# A helical minibinder against FAM136A

The target was protein FAM136A from rosids, and the sequence used may represent a single domain of it. Its binding site was a mostly helical surface, with aliphatic and aromatic side chains interspersed among glutamates and glutamines.

Target sequence: MYYSLLIVYGYNGLQRAYFKCAYECFDRSRRQEEIGNCVEHCSVPVVNAQQIFEDEMAKFQERLNRSLMVCQDKFEAAKLQKIGSEAVISLESCVEQTIQDNIKTLPHLAGRLKASFSINDEAK

Starting binder, 82 residues: MSLIELLEELIEEDLELSRQEEKVSDEELKAILRLLRETIRAAIRFAFFVLKEASDDGEKAEKAEKILQSYKEKLKEQEKEQ

Computed backbone of the complex, before any changes:
């Protein structure tokens, strides 16, 4: 799983767009205050994308934790039924499947970050 | 795949994320990588707990312990090299 590369590439794209936007703010007909305001506006897509990523990661972390707690609850119930070795095998399978199913959604998050960048590409 | 194999894959992912976190200088990108690492490490902890505490298979528990110890050592060595 190479999620680190997907995230880094998406973020670098946002930064490249920021620097392109900021570069165009330095027009020699602009006053320094106008340049500052222009450059500050260029950061809006980056800040928005960061906020979206943080919000989606928090939601993802909560879903994963809840799903793993379901696995644990099923295991505790199975222990009360005294089917020990079958309960452990089921717990291992539940946890493995839960982690796999949830982690497979991380590439979609990286794609949404890139889409946020593309929407603002022509904003000049 | 088995839970042990998943534990190994999660560890590989966290080691790569740790390497990327140390290489980047941008503090916001570091923070993004740390959030992803928190999630991966939570999954590592849960998988390890199941293998060590819920399993009645001592061989699995011992293997999981060796895998986790190797992971901790690799993280430590990455920090020293940087």
């Amino acid at each position: 799983m190479y999620y680190s590369l997907l995230i880094v590439y998406g973020y670098n794209g946002l930064q490249r767009a920021y620097f392109k936007c900021a570069y165009e703010c330095f027009d020699r007909s602009r006053r320094q205050e106008e340049i500052g305001n222009c450059v500050e506006h260029c950061s809006v897509p980056v800040v928005n994308a960061q906020q979206i990523f943080e919000d989606e990661m928090a939601k993802f972390q909560e879903r994963l934790n809840r799903s793993l707690m379901v696995c644990q609850d099923k295991f505790e119930a199975a222990k009360l039924q005294k089917i020990g070795s079958e309960a452990v095998i089921s717990l291992e399978s539940c946890v493995e499947q839960t982690i796999q199913d949830n982690i497979k959604t991380l590439p979609h998050l990286a794609g949404r970050l890139k889409a946020s960048f593309s929407i603002n590409d022509e904003a000049k | 795949m088995s839970l042990i194999e998943l534990l190994e894959e999660l560890i590989e992912e966290d080691l790569e994320l740790s390497r990327q976190e140390e290489k980047v200088s941008d503090e916001e990108l570091k923070a993004i990588l740390r959030l992803l690492r928190e999630t991966i490490r939570a999954a590592i902890r849960f998988a390890f707990f199941v293998l060590k505490e819920a399993s009645d298979d001592g061989e699995k528990a011992e293997k999981a312990e060796k895998i986790l110890q190797s992971y901790k050592e690799k993280l430590k060595e990455q920090e020293k090299e940087q």

Binder helix 2 supplied much of the starting interface, running from Leu29 beside target Tyr11 to Val50 beside target Leu91. Helix 1 lay against target Glu96, Ile99 and Gln100 and reached the target's N-terminus, while Lys60 of helix 3 formed a salt bridge with target Glu92.

All structures and binding outcomes described here were predicted by computer, and none was measured. A script chose the changes, and each design was built from and compared with the best one so far, called the working design.

## The binding face of helix 2

The predicted effect of Leu35Met on binding was neutral. Leucine at this helix 2 position had rested against target Phe53 and Glu54, with its backbone hydrogen-bonded to target Gln61. Methionine kept the packing and reached target Met57, but the backbone bond disappeared. Nearby, binder Glu28 gained a hydrogen bond to target Gln50. The gains and the loss may have cancelled, and the starting sequence remained the working design.

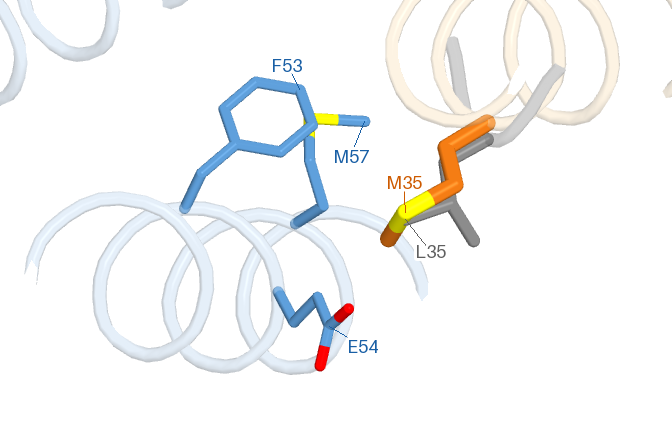
Leu35Met, with the old side chain in gray, the new one in orange, and target Phe53, Glu54 and Met57 in blue. These views use one predicted model apiece and draw its polar contacts as dashes; the text follows the consensus of the predictions, so the two can differ.

Computed against the working design, Leu35Met/Phe46Trp came out positive for binding. Met35 touched target Glu54 and Met57 and this time retained the backbone bond to Gln61. Farther along the helix, Trp46 kept phenylalanine's contacts with target Leu68 and Gln72, while target Val95 passed to binder Val50. Since Leu35Met alone had been neutral, the tryptophan probably made the difference, perhaps because its broader ring covered more of this surface. Both changes were carried forward.

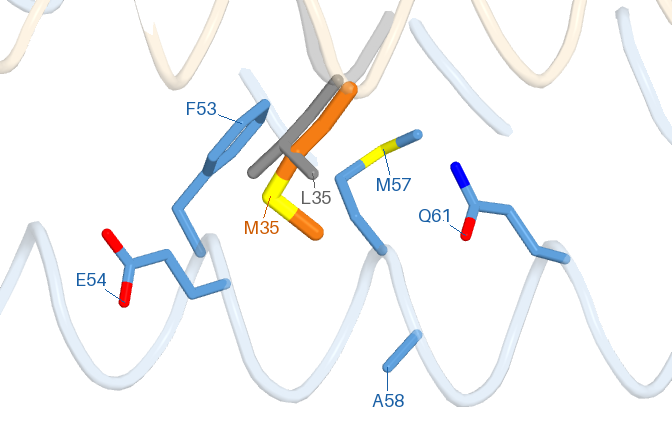
Leu35Met beside target Phe53, Glu54, Met57, Ala58 and Gln61.

With Ile32Met/Phe49Trp engineered in, the binder was predicted to be a tighter partner for the target. Met32 lay against target Tyr11 and Phe53, as isoleucine had. Phe49 had only grazed target Gln72, whereas Trp49 settled against both Gln72 and Leu91. The larger ring plausibly closed a gap, and flexible methionine often fits well between aromatics, but neither change was tested alone. Both entered the working design.

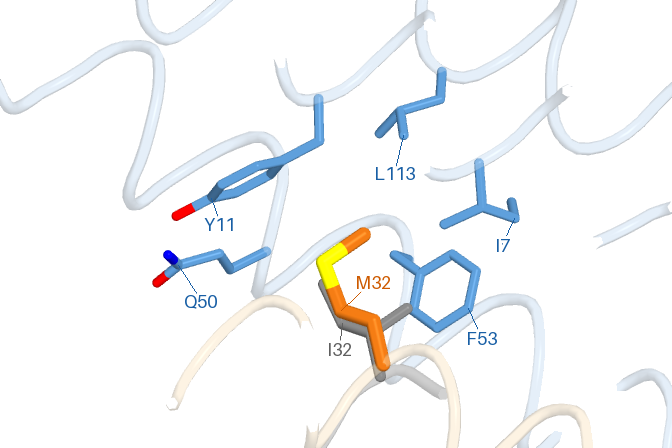
Ile32Met among target Ile7, Tyr11, Gln50, Phe53 and Leu113.

## Helix 1 and the margins of the interface

After Glu16Lys/Leu17Val, the complex was expected to form about as readily as before. Position 16 of helix 1 made no lasting contact with either charge, and Val17 touched target Ser4 just as leucine had. Binder Leu33 picked up target Val8, while binder Leu36 lost target Tyr3. The pair was not kept.

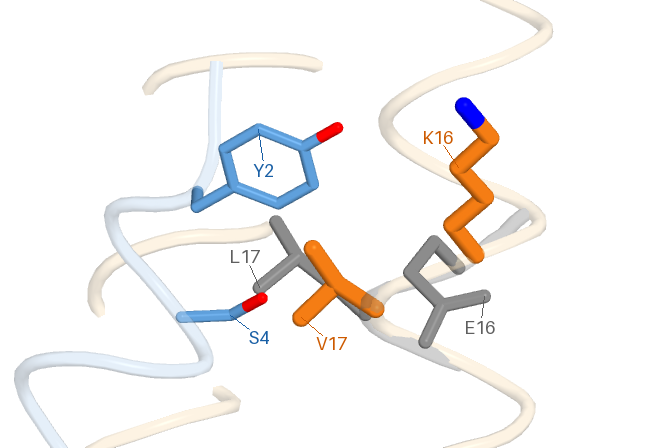
Leu17Val and Glu16Lys near target Tyr2 and Ser4.

The modelled effect of Leu6Tyr/Glu38Tyr on binding was strongly negative. Leu6 of helix 1 had fitted against target Glu96, Ile99 and Gln100, and tyrosine lost Glu96. Position 38 of helix 2 only brushed target Gln61 with either side chain. Elsewhere, binder Met1 lost target Glu96, binder Glu13 lost target Met1, and binder Trp46 lost target Met69, although binder Trp49 gained target Phe75. A bulky ring at position 6 may have shifted the helices, but Tyr38 could not be excluded as a cause. Both were discarded.

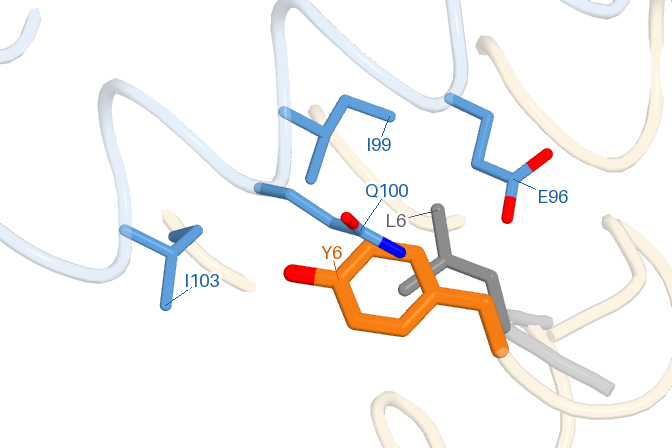
Leu6Tyr beside target Glu96, Ile99, Gln100 and Ile103.

Compared with the working design, Leu15Val was computed to be flat for binding. Neither side chain at this helix 1 position engaged the target, so shortening it presumably cost the interface nothing. Leucine stayed.

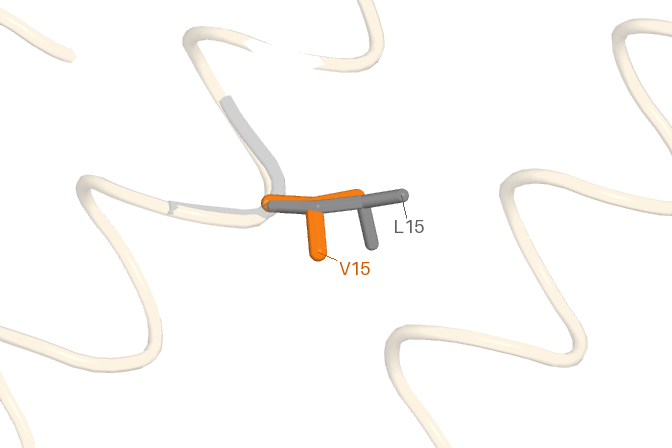
Leu15Val, with no target residue close enough to be drawn.

## Helix 2 opposite the target's N-terminal helix

Introducing Leu36Met gave the target a tighter predicted partner. Leucine had touched target Tyr3 and Leu106, and methionine kept both while extending to Ile7 and Met57. Its binder neighbours gained too: Met32 reached target Leu113, Leu33 reached target Ile7, and Ile40 reached target Tyr3. Binder Glu13 lost target Met1, and binder Met35 lost target Phe53. The longer, unbranched chain apparently filled this hydrophobic pocket better, and the change joined the working design.

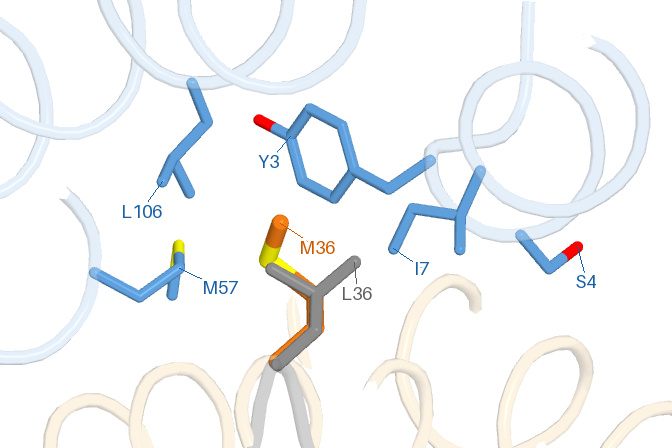
Leu36Met among target Tyr3, Ser4, Ile7, Met57 and Leu106.

With Ala31Arg, the complex was predicted to form about as readily as without it. Alanine had no persistent contact, and arginine reached out to make a salt bridge with target Glu54. Exposed ion pairs often return little more than they cost in lost hydration and mobility, which may have been the case here. Alanine was retained.

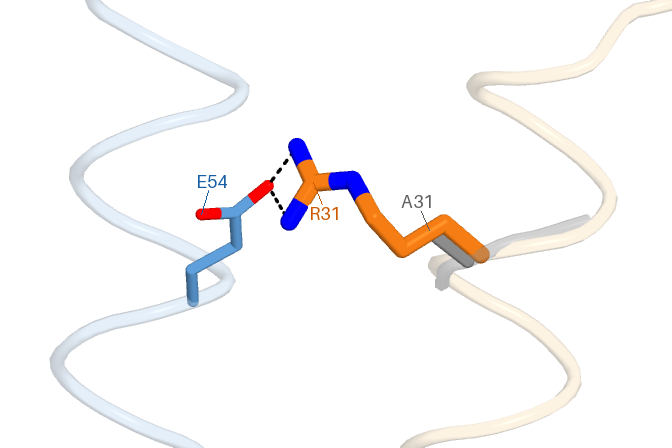
Ala31Arg opposite target Glu54.

Leu33Met had a negative effect on predicted binding. Leucine had sat against target Ser4 and Ile7, but methionine found no stable partner. Binder Glu16, Gln20 and Glu28 also lost target Tyr2, Ser4 and Tyr11, respectively. Contact from position 33 may therefore have helped to seat the target's N-terminal helix, and the change was dropped.

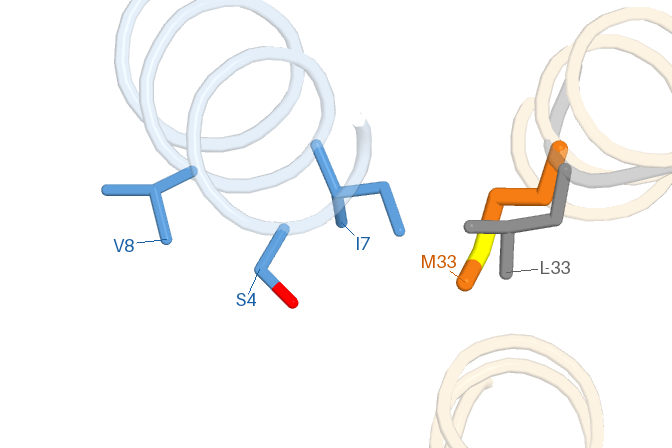
Leu33Met beside target Ser4, Ile7 and Val8.

The computed outcome for Ala31Arg/Leu33Tyr was level with the working design. Arg31 only skimmed target Glu54 this time, and Tyr33 exchanged target Ser4 and Ile7 for Val8. Binder Glu13 and Glu16 shifted from target Tyr2 to target Met1. Unlike methionine, tyrosine stayed in touch with the N-terminal helix, which could explain why it was tolerated here. Neither change was adopted.

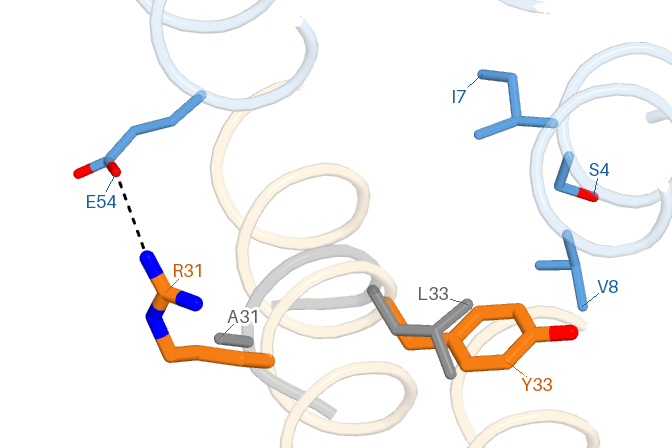
Leu33Tyr and Ala31Arg with target Ser4, Ile7, Val8 and Glu54.

## The two ends of helix 2

A binder carrying Leu33Tyr/Ala54Ser was modelled as a looser partner. Tyr33 again moved to target Val8, and binder Leu17 and Gln20 both lost target Ser4. At the far end of the helix, Ala54 had rested on target Phe75, whereas serine made only glancing contact with target Val88 and Glu92. Because Tyr33 had been tolerated alongside Arg31, suspicion fell on the polar serine replacing a methyl group against an aromatic ring, though it was never tested alone. The working design stood.

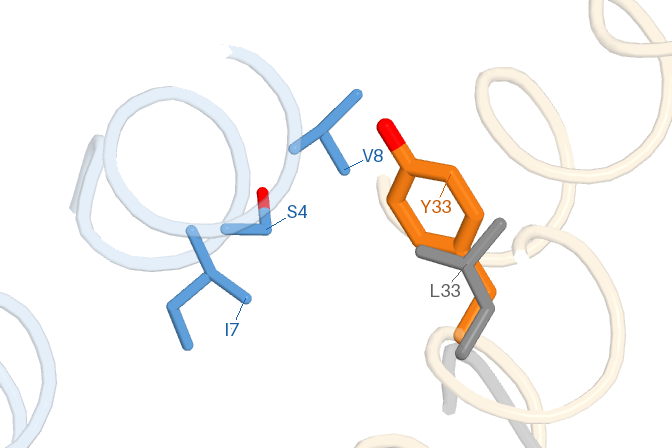
Leu33Tyr next to target Ser4, Ile7 and Val8.

Following Glu28Asn/Ser55Pro, the complex was expected to form less readily. Asn28 removed a negative charge near target Glu54 and kept target Gln50, but lost Tyr11. In the loop after helix 2, Ser55 had lightly touched target Val88 and Glu92, and proline made closer contact with Ser85 and Val88. Binder Ala54 nevertheless lost target Phe75, and binder Met32 lost target Ile7. Proline's restricted backbone may have disturbed the helix end, although either change could have been responsible. Neither was kept.

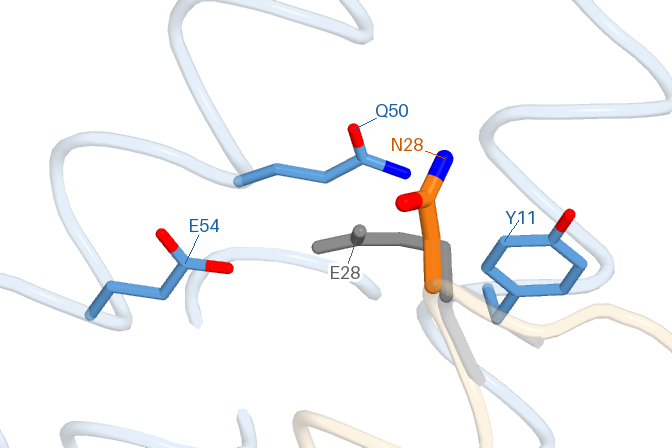
Glu28Asn near target Tyr11, Gln50 and Glu54.

## The contact face of helix 1 and position 35

The effect of Leu6Arg/Glu13Ile on binding was predicted to be negative. Arg6 kept target Ile99 and Gln100 and turned leucine's contact with Glu96 into a salt bridge. Glu13 had lain against target Tyr2 and Tyr3 and hydrogen-bonded to the Tyr3 backbone. Isoleucine, whose side chain cannot make that bond, touched only target Met1. Binder Asp26 also lost its hydrogen bond and packing with target Tyr11. The new ion pair seemingly did not cover these losses, and both changes were set aside.

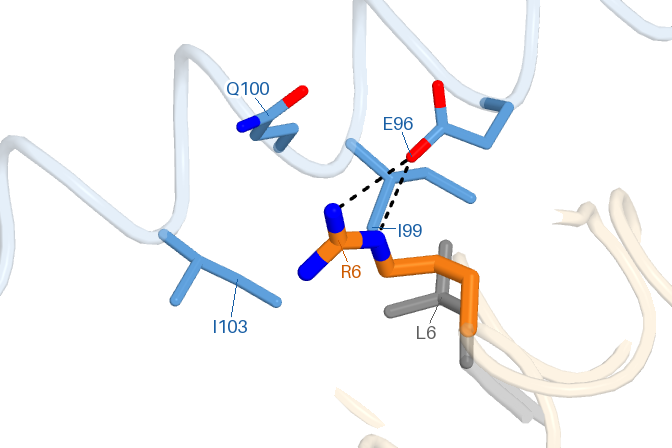
Leu6Arg beside target Glu96, Ile99, Gln100 and Ile103.

Set against the working design, Glu13Asp/Met35Leu was flat for computed binding. Asp13 still touched target Tyr3, with its hydrogen bond now going to the backbone of target Met1. The restored Leu35 regained target Phe53 and kept both Glu54 and the backbone bond to Gln61. This agreed with the earlier indication that leucine and methionine were interchangeable there. The working design did not change.

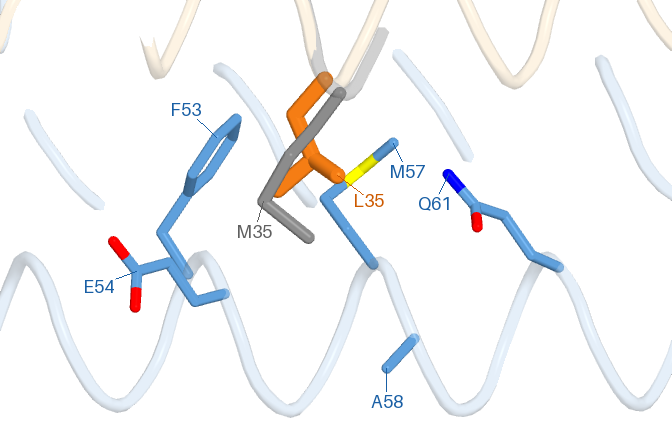
Met35Leu with target Phe53, Glu54, Met57, Ala58 and Gln61.

Building in Leu6Asn/Met35Gln left the target with a looser predicted partner. Asn6 stayed against target Ile99 and Gln100 and hydrogen-bonded to Gln100 and the Glu96 backbone. Gln35 added target Phe53 and Met57, along with a hydrogen bond to the Glu54 backbone. Binder Ala43 lost target Ile99, and binder Glu13 lost target Tyr2. The contacts alone did not explain the decline. Possibly, stripping water from two amides cost more than their bonds returned. The pair was rejected.

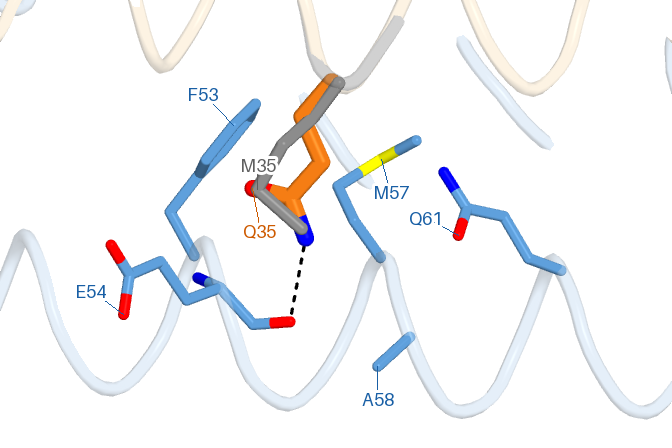
Met35Gln with target Phe53, Glu54, Met57, Ala58 and Gln61.

## The charged rim and the hydrophobic centre

With Glu28Asp/Lys60Ile, the modelled complex formed about as readily as before. The shorter Asp28 kept target Tyr11, lost Gln50 and no longer sat close to the like charge of Glu54. On helix 3, Ile60 gave up lysine's salt bridge with target Glu92 and made no replacement contact. Either that bridge contributed little or the relief of repulsion offset its loss. Neither change was carried forward.

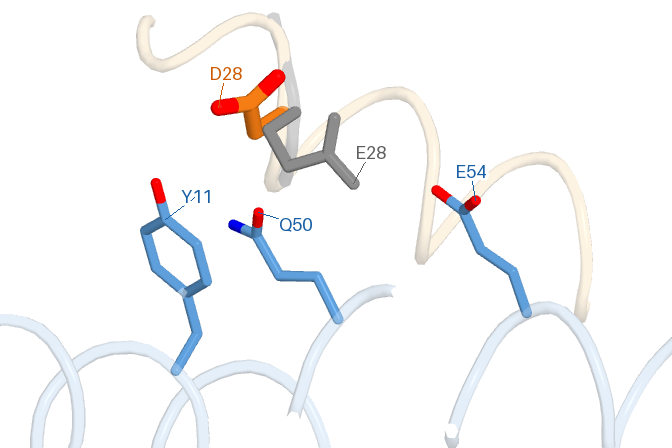
Glu28Asp near target Tyr11, Gln50 and Glu54.

The predicted effect of Met36Trp/Trp46Val on binding was strongly negative. Trp36 kept all of methionine's partners and added target Phe53. Val46 retained target Leu68 and gained Val95, but lost Met69 and Gln72. Binder Glu13, Gln20 and Glu28 lost their packing against target Tyr3, Ser4 and Tyr11, respectively. A rigid ring may have crowded one pocket while valine left the other patch underfilled, but their shares could not be separated. Both were discarded.

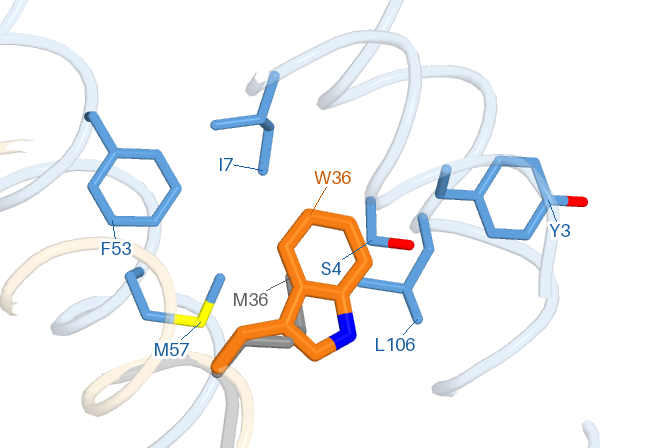
Met36Trp among target Tyr3, Ser4, Ile7, Phe53, Met57 and Leu106.

## The whole interface

The best design overall was the one completed by Leu36Met, which carried Ile32Met/Leu35Met/Leu36Met/Phe46Trp/Phe49Trp, all on helix 2. Its predicted binding was far better than that of the starting binder, and its interface was modelled with confidence.

Final sequence: MSLIELLEELIEEDLELSRQEEKVSDEELKAMLRMMRETIRAAIRWAFWVLKEASDDGEKAEKAEKILQSYKEKLKEQEKEQ

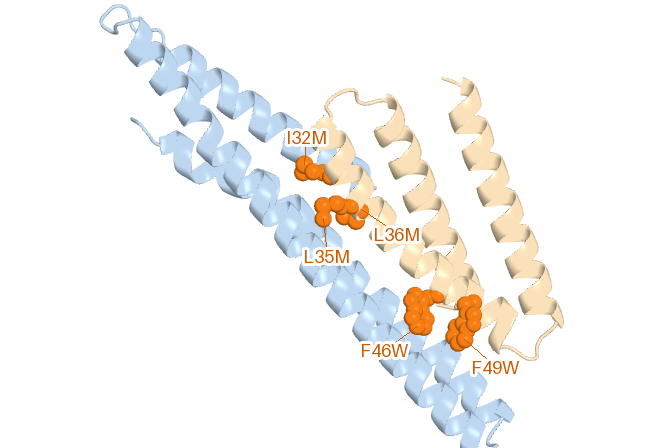
The final complex, with the target in pale blue, the binder in pale orange, and side chains that differ from the start as orange spheres.

For this target, the predictions favored a long hydrophobic face on helix 2, with each side chain sized to its site. The clearest preferences were flexible methionine at position 36, among target Tyr3, Ile7, Met57 and Leu106, and broad tryptophan at position 46, across target Leu68, Met69 and Gln72. Binder Met32, by target Tyr11 and Phe53, and binder Trp49, by target Leu91, were favored as a pair. Position 35 accepted leucine or methionine, whereas position 33 fared better with leucine than with methionine.

Around that face, the predictions supported keeping binder Leu6 against target Ile99, Ala54 against target Phe75, and an acidic residue at position 13 that could hydrogen-bond to the target's N-terminal backbone, although this evidence came from paired changes. With the same caution, they argued against tyrosine, arginine or asparagine at position 6, proline at position 55, and the combination of a bulky residue at 36 with a small one at 46. Extra salt bridges and hydrogen bonds did not reliably improve predicted binding, and the gains came with better-fitting nonpolar side chains.